Supplementary Note: Sequence changes in a 63-residue minibinder for a bacterial RidA family protein

The most distinctive feature of this site is an arginine on a surface helix of the target, with a second arginine on the same helix and an exposed strand nearby. A binder here has to answer positive charge and greasy surface at once. The target is a bacterial RidA family protein, one of a group best known for clearing reactive enamine and imine intermediates. Structures and binding outcomes alike are computed here, and no experiment has yet tested them.

Target sequence: MNKAHNPPAIAQPIGGTYSHGLEVPANARTLYIAGQVGLAPDGKLGATLEDQAEQAWRNIEAILASASMAPTDLVKIVTYVIDPRYIQGAREVRARHLGTHRPASTLVVISGLADPKMLIEIEGVAAKA

Starting binder sequence: HARFYEIKFADSPGDSIVMGSYPAEEVEKMTREDLRKIFEKFKELAGIDWSEEEFESLQPVEV

Structure prediction before any mutation:
């Protein structure tokens, strides 16, 4: 079981549904998930932020499944979007894939990805005892 | 070699949000009022009504 860390020296998470830090037990196996863009297995890239985010999450879920893990095993994610206008859509797609599960999360607005048609990239770390 | 800051804030209860990366010489001259102007533009572009609580958490961090 992961241990939450919310030191009183910093602002507390509002809503109480996640923690600033998650400590993974020593006996957990760890999966590092390379950044996933919205490329389908056939190499197609969706036209919209929502389509690309949906595909990136499906790719993450496939990687988790290959390691006998589930989205509830995610402990950290980083989401990169190329424009602030994409934040809300990226969060909506994420919520559909995570339900009530709240890994530690960073979202970064960057100036671009390797291909200018790529709007979003998602990387993560999972752990399962 | 060029030095940069990330300007970031904590959003409840979702994410640590990095709004962007800026040259250190620019950020080191910024007042709190300058940071508010950047934050308000970011809110407008994102369409998310972050509040004073989020602004109070806003910090430049050298990277």
């Amino acid at each position: 079981m992961n241990k939450a860390h919310n030191p009183p020296a910093i602002a507390q998470p509002i809503g109480g549904t996640y923690s600033h830090g998650l400590e993974v037990p020593a006996n957990a196996r760890t999966l590092y998930i390379a950044g996933q863009v919205g490329l389908a297995p056939d190499g197609k890239l969706g036209a919209t932020l929502e389509d690309q985010a949906e595909q990136a999450w499906r790719n993450i879920e496939a990687i988790l499944a290959s390691a006998s893990m589930a989205p509830t095993d995610l402990v950290k994610i980083v989401t990169y979007v190329i424009d602030p206008r994409y934040i809300q859509g990226a969060r909506e797609v994420r919520a559909r894939h995570l339900g009530t599960h709240r890994p530690a999360s960073t979202l970064v607005v960057i100036s671009g990805l390797a291909d200018p048609k790529m709007l979003i990239e998602i990387e993560g770390v999972a752990a399962k005892a | 070699h060029a030095r940069f800051y990330e300007i970031k804030f904590a959003d409840s209860p979702g994410d640590s949000i990095v709004m962007g990366s800026y040259p250190a010489e620019e950020v080191e001259k910024m007042t709190r009022e300058d940071l508010r102007k950047i934050f308000e533009k970011f809110k407008e572009l994102a369409g998310i009504d972050w509040s004073e609580e989020e602004f109070e958490s806003l910090q430049p961090v050298e990277v």

The distinctive arginine is the target's R91, and its partner is R94. In the starting model, the binder's D11 and D15 form salt bridges with R91, and D15 also reaches R94. The binder's second strand, through S16 and V18, pairs backbone to backbone with the target strand at S105, L107 and V109. On the binder's second helix, F42, L45 and A46 rest against the target's P84, with F42 also meeting I87 and V109. The loop residue I48 covers I87, while S12 and E53 contact I14. Each mutant below is built from the current lead, meaning the best design up to that point, and replaces it only when the model rates it better.

1. Mutant 1 combines two changes, F42W on the binder's second helix and E53Y on its third. Together they are computed to be strongly unfavorable, so the starting design stays the current lead. Before the changes, F42 fills a greasy patch formed by the target's P84, I87 and V109, and E53 lies against I14. The model cannot place the mutant reliably, so no new contacts can be read. Tryptophan is larger than phenylalanine and may not fit this patch, but the pair does not show which change does the harm.

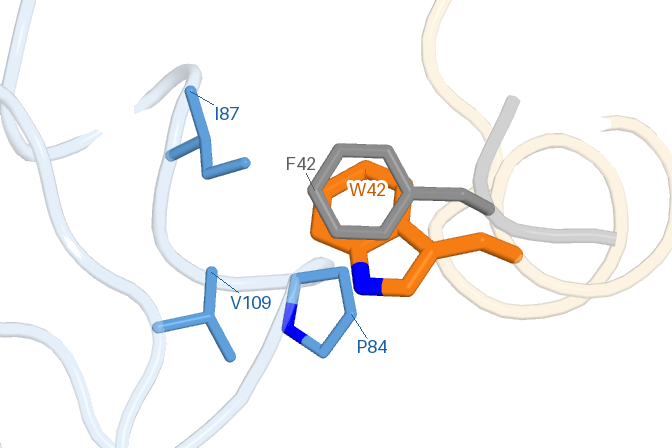
Close-up of F42W, with the old side chain in gray, the new one in orange and the target's P84, I87 and V109 in blue; the variant is laid onto the earlier design's pose. The close-ups each come from a single predicted structure, whose polar contacts are dashed; the description keeps to bonds found in a majority of the models.

2. Mutant 2 makes a single change, S16A, in the middle of the binder's second strand. It is much less likely to bind, by the model, and the change is dropped. S16 pairs through its backbone with the target's S105 and L107, and its side chain sits against T106. Alanine has a backbone that could pair in the same way, so the listed contacts do not account for so large a drop. Losing the polar hydroxyl beside T106 may contribute, though the mutant's own pose is too uncertain to check.

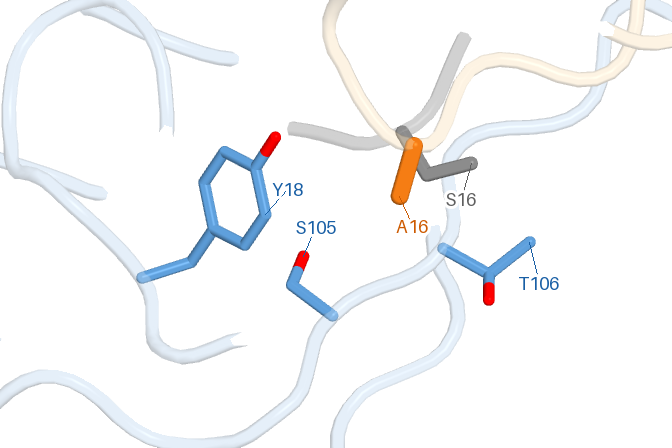
Close-up of S16A, with the target's Y18, S105 and T106.

3. Mutant 3 changes the same strand residue to threonine, S16T. It outperforms the starting design in silico by a clear margin and becomes the current lead, so T16 is carried forward. The contacts are the same before and after: backbone pairing with the target's S105 and L107, and side-chain packing against T106. They therefore do not explain the gain. One plausible reading is that threonine keeps serine's hydroxyl while adding a little greasy bulk.

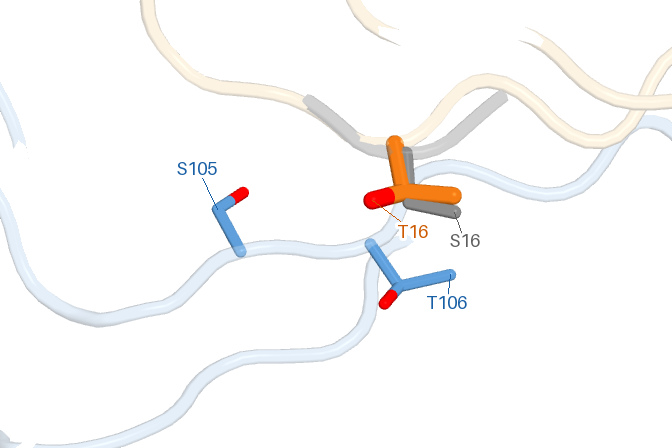
Close-up of S16T, with the target's S105 and T106.

4. Mutant 4 adds I17V to the current lead, next to T16 on the second strand. The change is expected to hurt binding badly, and I17 is retained. In the lead, I17 packs against the target's L107, a greasy side chain meeting another. Valine is just as greasy but shorter, so it probably covers less of L107. That is a modest loss for such a large predicted penalty, and without a trustworthy pose the rest remains unexplained.

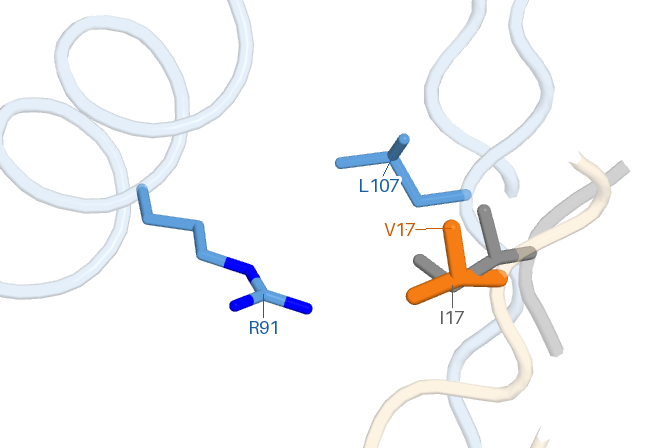
Close-up of I17V, with the target's R91 and L107.

5. Mutant 5 carries T31S, in a binder loop away from the interface. It strongly underperforms the current lead in silico, and T31 stays. This residue makes no steady contact with the target, so no lost contact can explain the result, and the mutant's complex is not modeled with confidence. Serine lacks threonine's methyl group, and the effect, if real, may come from within the binder itself.

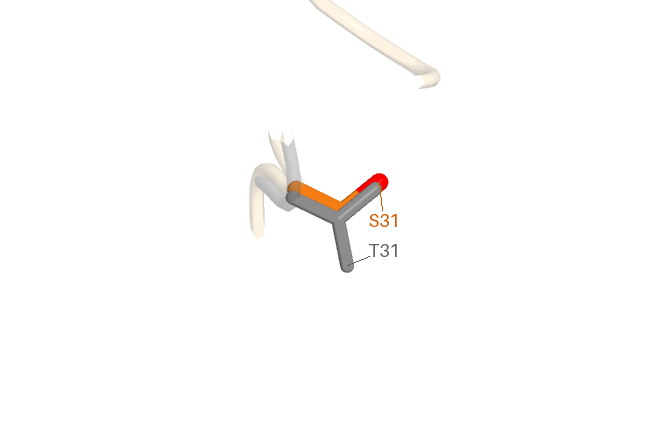
Close-up of T31S, laid onto the earlier design's pose, with no target residue close enough to be drawn.

6. Mutant 6 pairs I17V on the second strand with I38L on the second helix. The combination is computed to be unfavorable, plainly though not drastically, and neither change is kept. This time the pose can be read: V17 only grazes the target's L107, where I17 had packed firmly. Position 38 has no steady target contact with either residue. The backbone of the binder's G14 gains a hydrogen bond to the target's T17, which evidently does not make up the difference. Valine's shorter side chain is a likely part of the cost, but the share due to I38L cannot be separated.

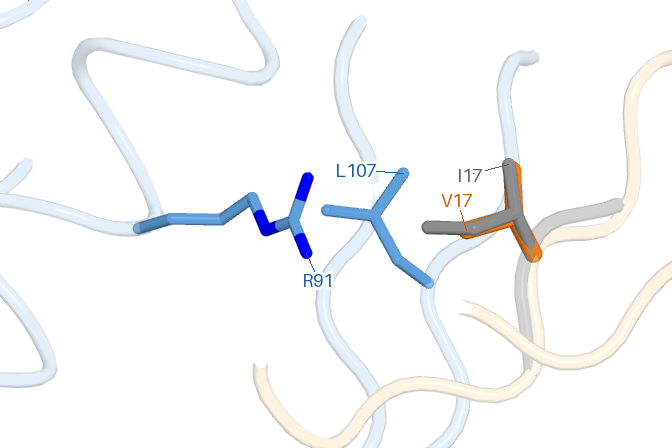
Close-up of I17V in the mutant that also carries I38L, with the target's R91 and L107.

7. Mutant 7 makes the change V18T on the second strand. It is much less likely to bind than the current lead, by the model, so V18 remains. V18 pairs through its backbone with the target's L107 and V109, while its side chain packs on V108. Threonine is close to valine in size but brings a hydroxyl, and that polarity probably suits the greasy V108 poorly. The mutant's pose is too unsure to show whether the strand pairing survives.

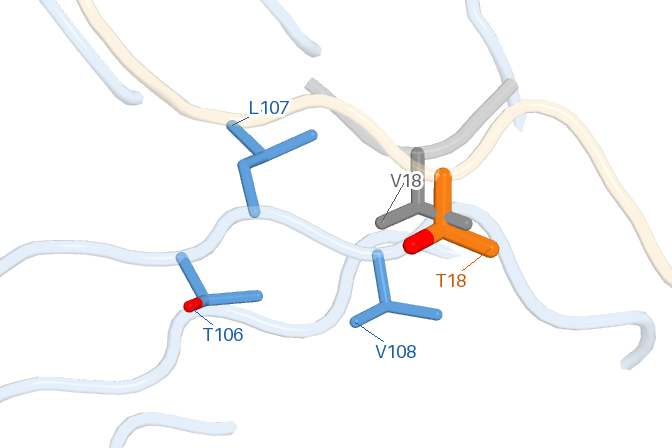
Close-up of V18T, with the target's T106, L107 and V108.

8. Mutant 8 replaces a greasy loop residue with a polar one, I48N. The change is computed to be strongly unfavorable and is not carried forward. In the current lead, I48 covers the target's I87, a contact between two greasy side chains. Asparagine is polar and likely a poor partner for I87. No dependable pose is available to show where N48 would settle.

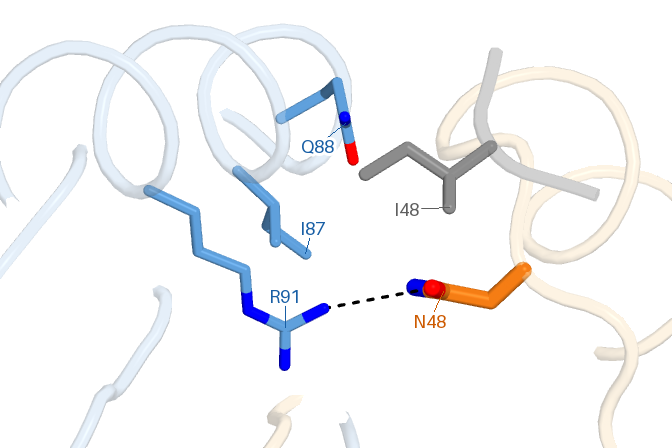
Close-up of I48N, with the target's I87, Q88 and R91.

9. Mutant 9 puts a large side chain where the second strand has none, G20I. It is expected to hurt binding severely, and the glycine stays. G20 has only a light contact with the target's V109. Isoleucine might have been a greasy match for that valine, but its bulk may be more than the spot allows. The model gives no reliable placement for it.

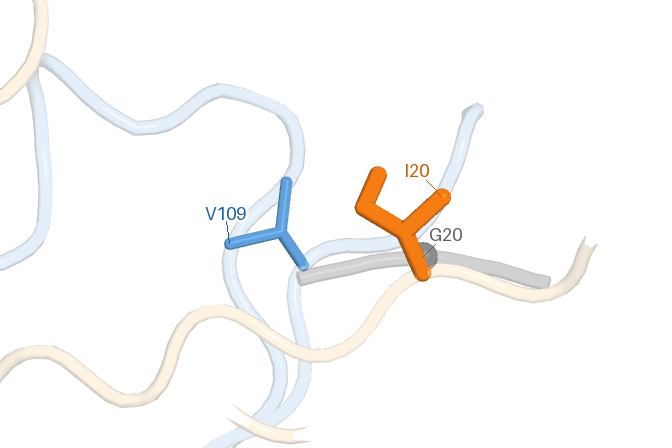
Close-up of G20I, laid onto the earlier design's pose, with the target's V109.

10. Mutant 10 joins two changes, I17V on the second strand and T31S in the distant loop. The pair underperforms the current lead in silico by a wide margin, and both are dropped. I17 packs on the target's L107, which the shorter valine would probably cover less well; T31 has no steady target contact to lose. Each change is also strongly unfavorable when made alone in this lead, so the joint result is consistent with both. The new contacts cannot be read with any confidence.

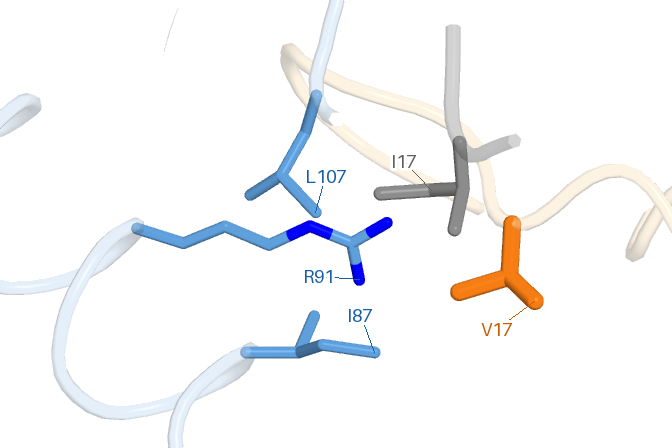
Close-up of I17V in the mutant that also carries T31S, with the target's I87, R91 and L107.

11. Mutant 11 combines A10F on the binder's first strand with D15L on its second. By the model it is far less likely to bind, and the current lead is unchanged. D15 forms salt bridges with the target's R91 and R94, hydrogen-bonds to S105 and also packs on R91 and L107. A10 lightly touches I14 and Y18. Leucine carries no charge to answer the arginines, which is a probable cost, but the much larger F10 could also be to blame. The mutant has no settled pose to decide between them.

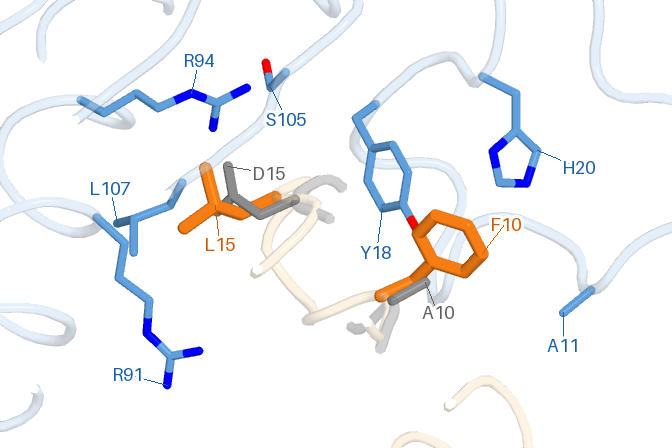
Close-up of D15L and A10F, with target residues including Y18, R91, R94, S105 and L107.

12. Mutant 12 brings together D15Q on the second strand and L45T on the second helix. The two are computed to be strongly unfavorable, and neither is kept. D15 is the residue that bridges the target's R91 and R94, while L45 packs on P84. Glutamine is polar but uncharged, so it cannot form those salt bridges; threonine is smaller and less greasy than leucine. Either loss could matter, and the uncertain model does not divide the blame.

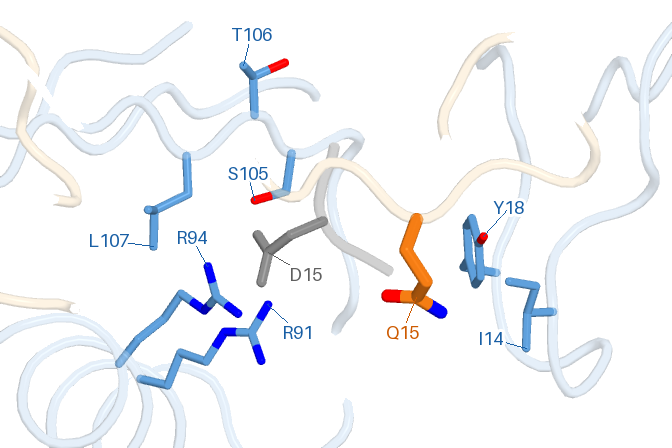
Close-up of D15Q, laid onto the earlier design's pose, with target residues including R91, R94, S105 and L107.

13. Mutant 13 carries T16V on the second strand and F42Y on the second helix. It is expected to hurt binding, to a clear but not extreme degree, so T16 and F42 both stay. V16 keeps the backbone pairing with the target's S105 and L107 but no longer packs on T106. Y42 still meets P84 and V109 but loses I87, while the binder's L45 picks up a contact with R85. Valine removes a hydroxyl and tyrosine adds one, and either shift in polarity may be the costly one.

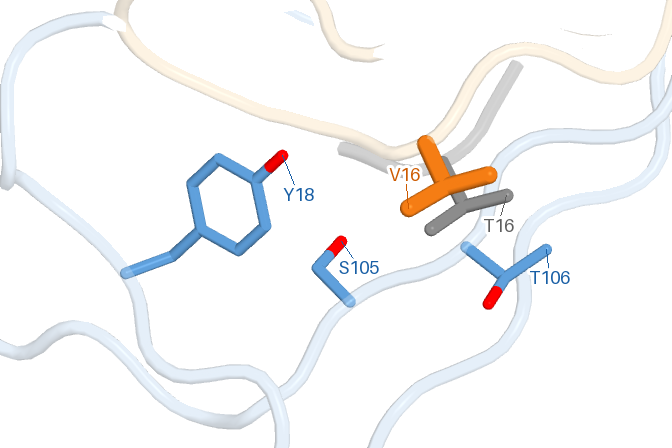
Close-up of T16V, with the target's Y18, S105 and T106.

14. Mutant 14 tries an acidic residue on the second strand, G20D. It is much less likely to bind, by the model, and G20 is retained. The glycine only brushes the target's V109. Aspartate adds both bulk and a negative charge next to a greasy residue, and this probably suits the spot poorly. Its placement is too doubtful for any new contact to be described.

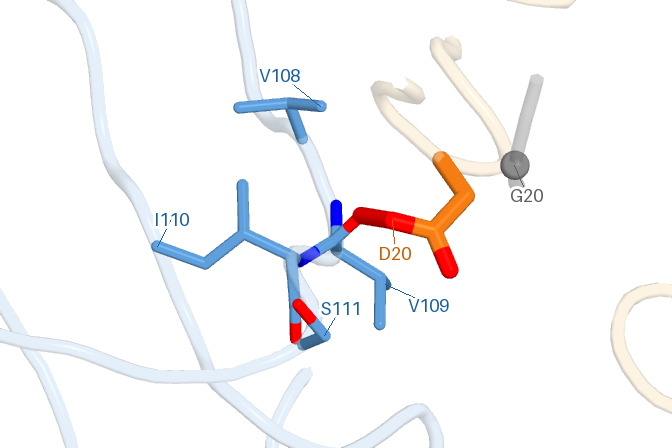
Close-up of G20D, with the target's V108, V109, I110 and S111.

15. Mutant 15 places two tryptophans side by side in the second strand, I17W and V18W. The result strongly underperforms the current lead in silico, and both changes are set aside. I17 packs on the target's L107; V18 packs on V108 and pairs through its backbone with L107 and V109. Tryptophan is greasy enough for these neighbors but far larger, so crowding is a reasonable suspicion. With no confident model of the complex, the two positions cannot be judged separately.

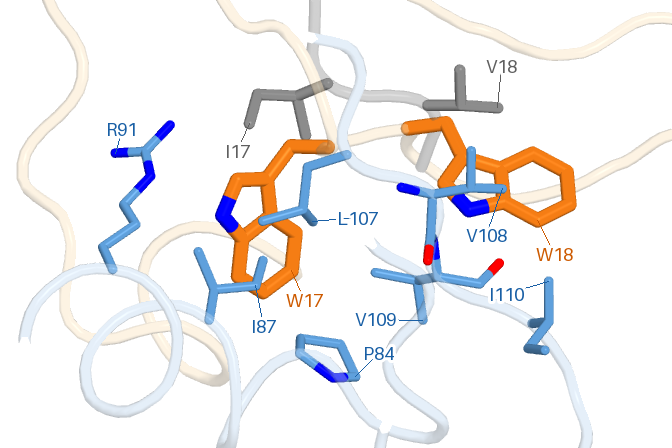
Close-up of V18W and I17W, laid onto the earlier design's pose, with target residues including R91, L107, V108 and V109.

16. Mutant 16 combines P13F, in the loop before the second strand, with I17V on that strand. It is computed to be strongly favorable and becomes the current lead, carrying F13 and V17 along with T16. F13 packs on the target's R91, as P13 did, while V17 merely skims L107. D15 gives up its packing and salt bridge with R91, and T16 no longer packs on T106. I17V alone is strongly unfavorable in the previous lead, so the gain depends on having F13 present, although P13F has not been tested by itself. An aromatic ring is a good partner for a positively charged arginine, which may outweigh the contacts lost.

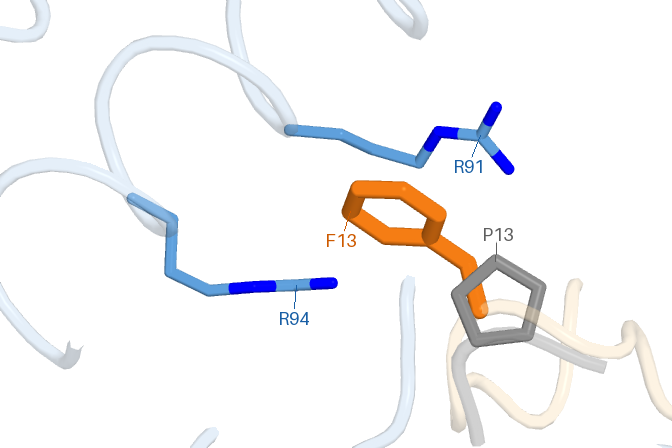
Close-up of P13F, with the target's R91 and R94.

The best design overall is mutant 16, which differs from the start by P13F, S16T and I17V and is computed to be far more favorable.

Final binder sequence: HARFYEIKFADSFGDTVVMGSYPAEEVEKMTREDLRKIFEKFKELAGIDWSEEEFESLQPVEV

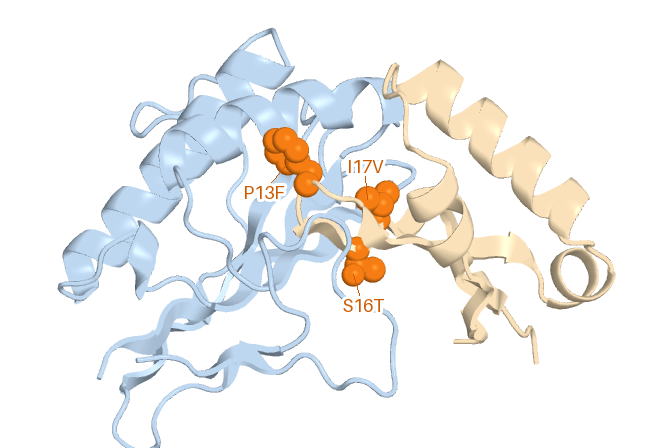
The whole final complex, with the target in pale blue, the binder in pale orange and the side chains that differ from the start shown as orange spheres.

What this target wants from a binder, as far as the predictions go, is an answer to its arginines beside a well-fitted strand. In the final model, D11 bridges R91, D15 bridges R94 and F13 packs on R91. The predictions favor an acid at position 15, since neither leucine nor glutamine is tolerated there, though each came with a second change. They favor phenylalanine at position 13, tested only together with I17V.

Along the second strand, the predictions favor threonine at position 16, over serine directly and over alanine by inference; valine also fares worse there, but alongside F42Y. Position 17 depends on its surroundings: isoleucine is preferred when P13 is present, while valine is accepted with F13. Position 18 calls for a compact, greasy valine, and position 20 for glycine, as both larger side chains tried there are strongly unfavorable.

Against P84, I87 and V109, the model prefers greasy side chains: F42, L45 and A46 on the helix and I48 in the loop. The case for I48 over a polar residue is direct, that for F42 and L45 rests on paired changes, and A46 is untested. Things to avoid are uncharged replacements for D15, polar groups facing the greasy patches, and bulk at position 20. T31 also seems best left alone, for reasons the contacts do not reveal.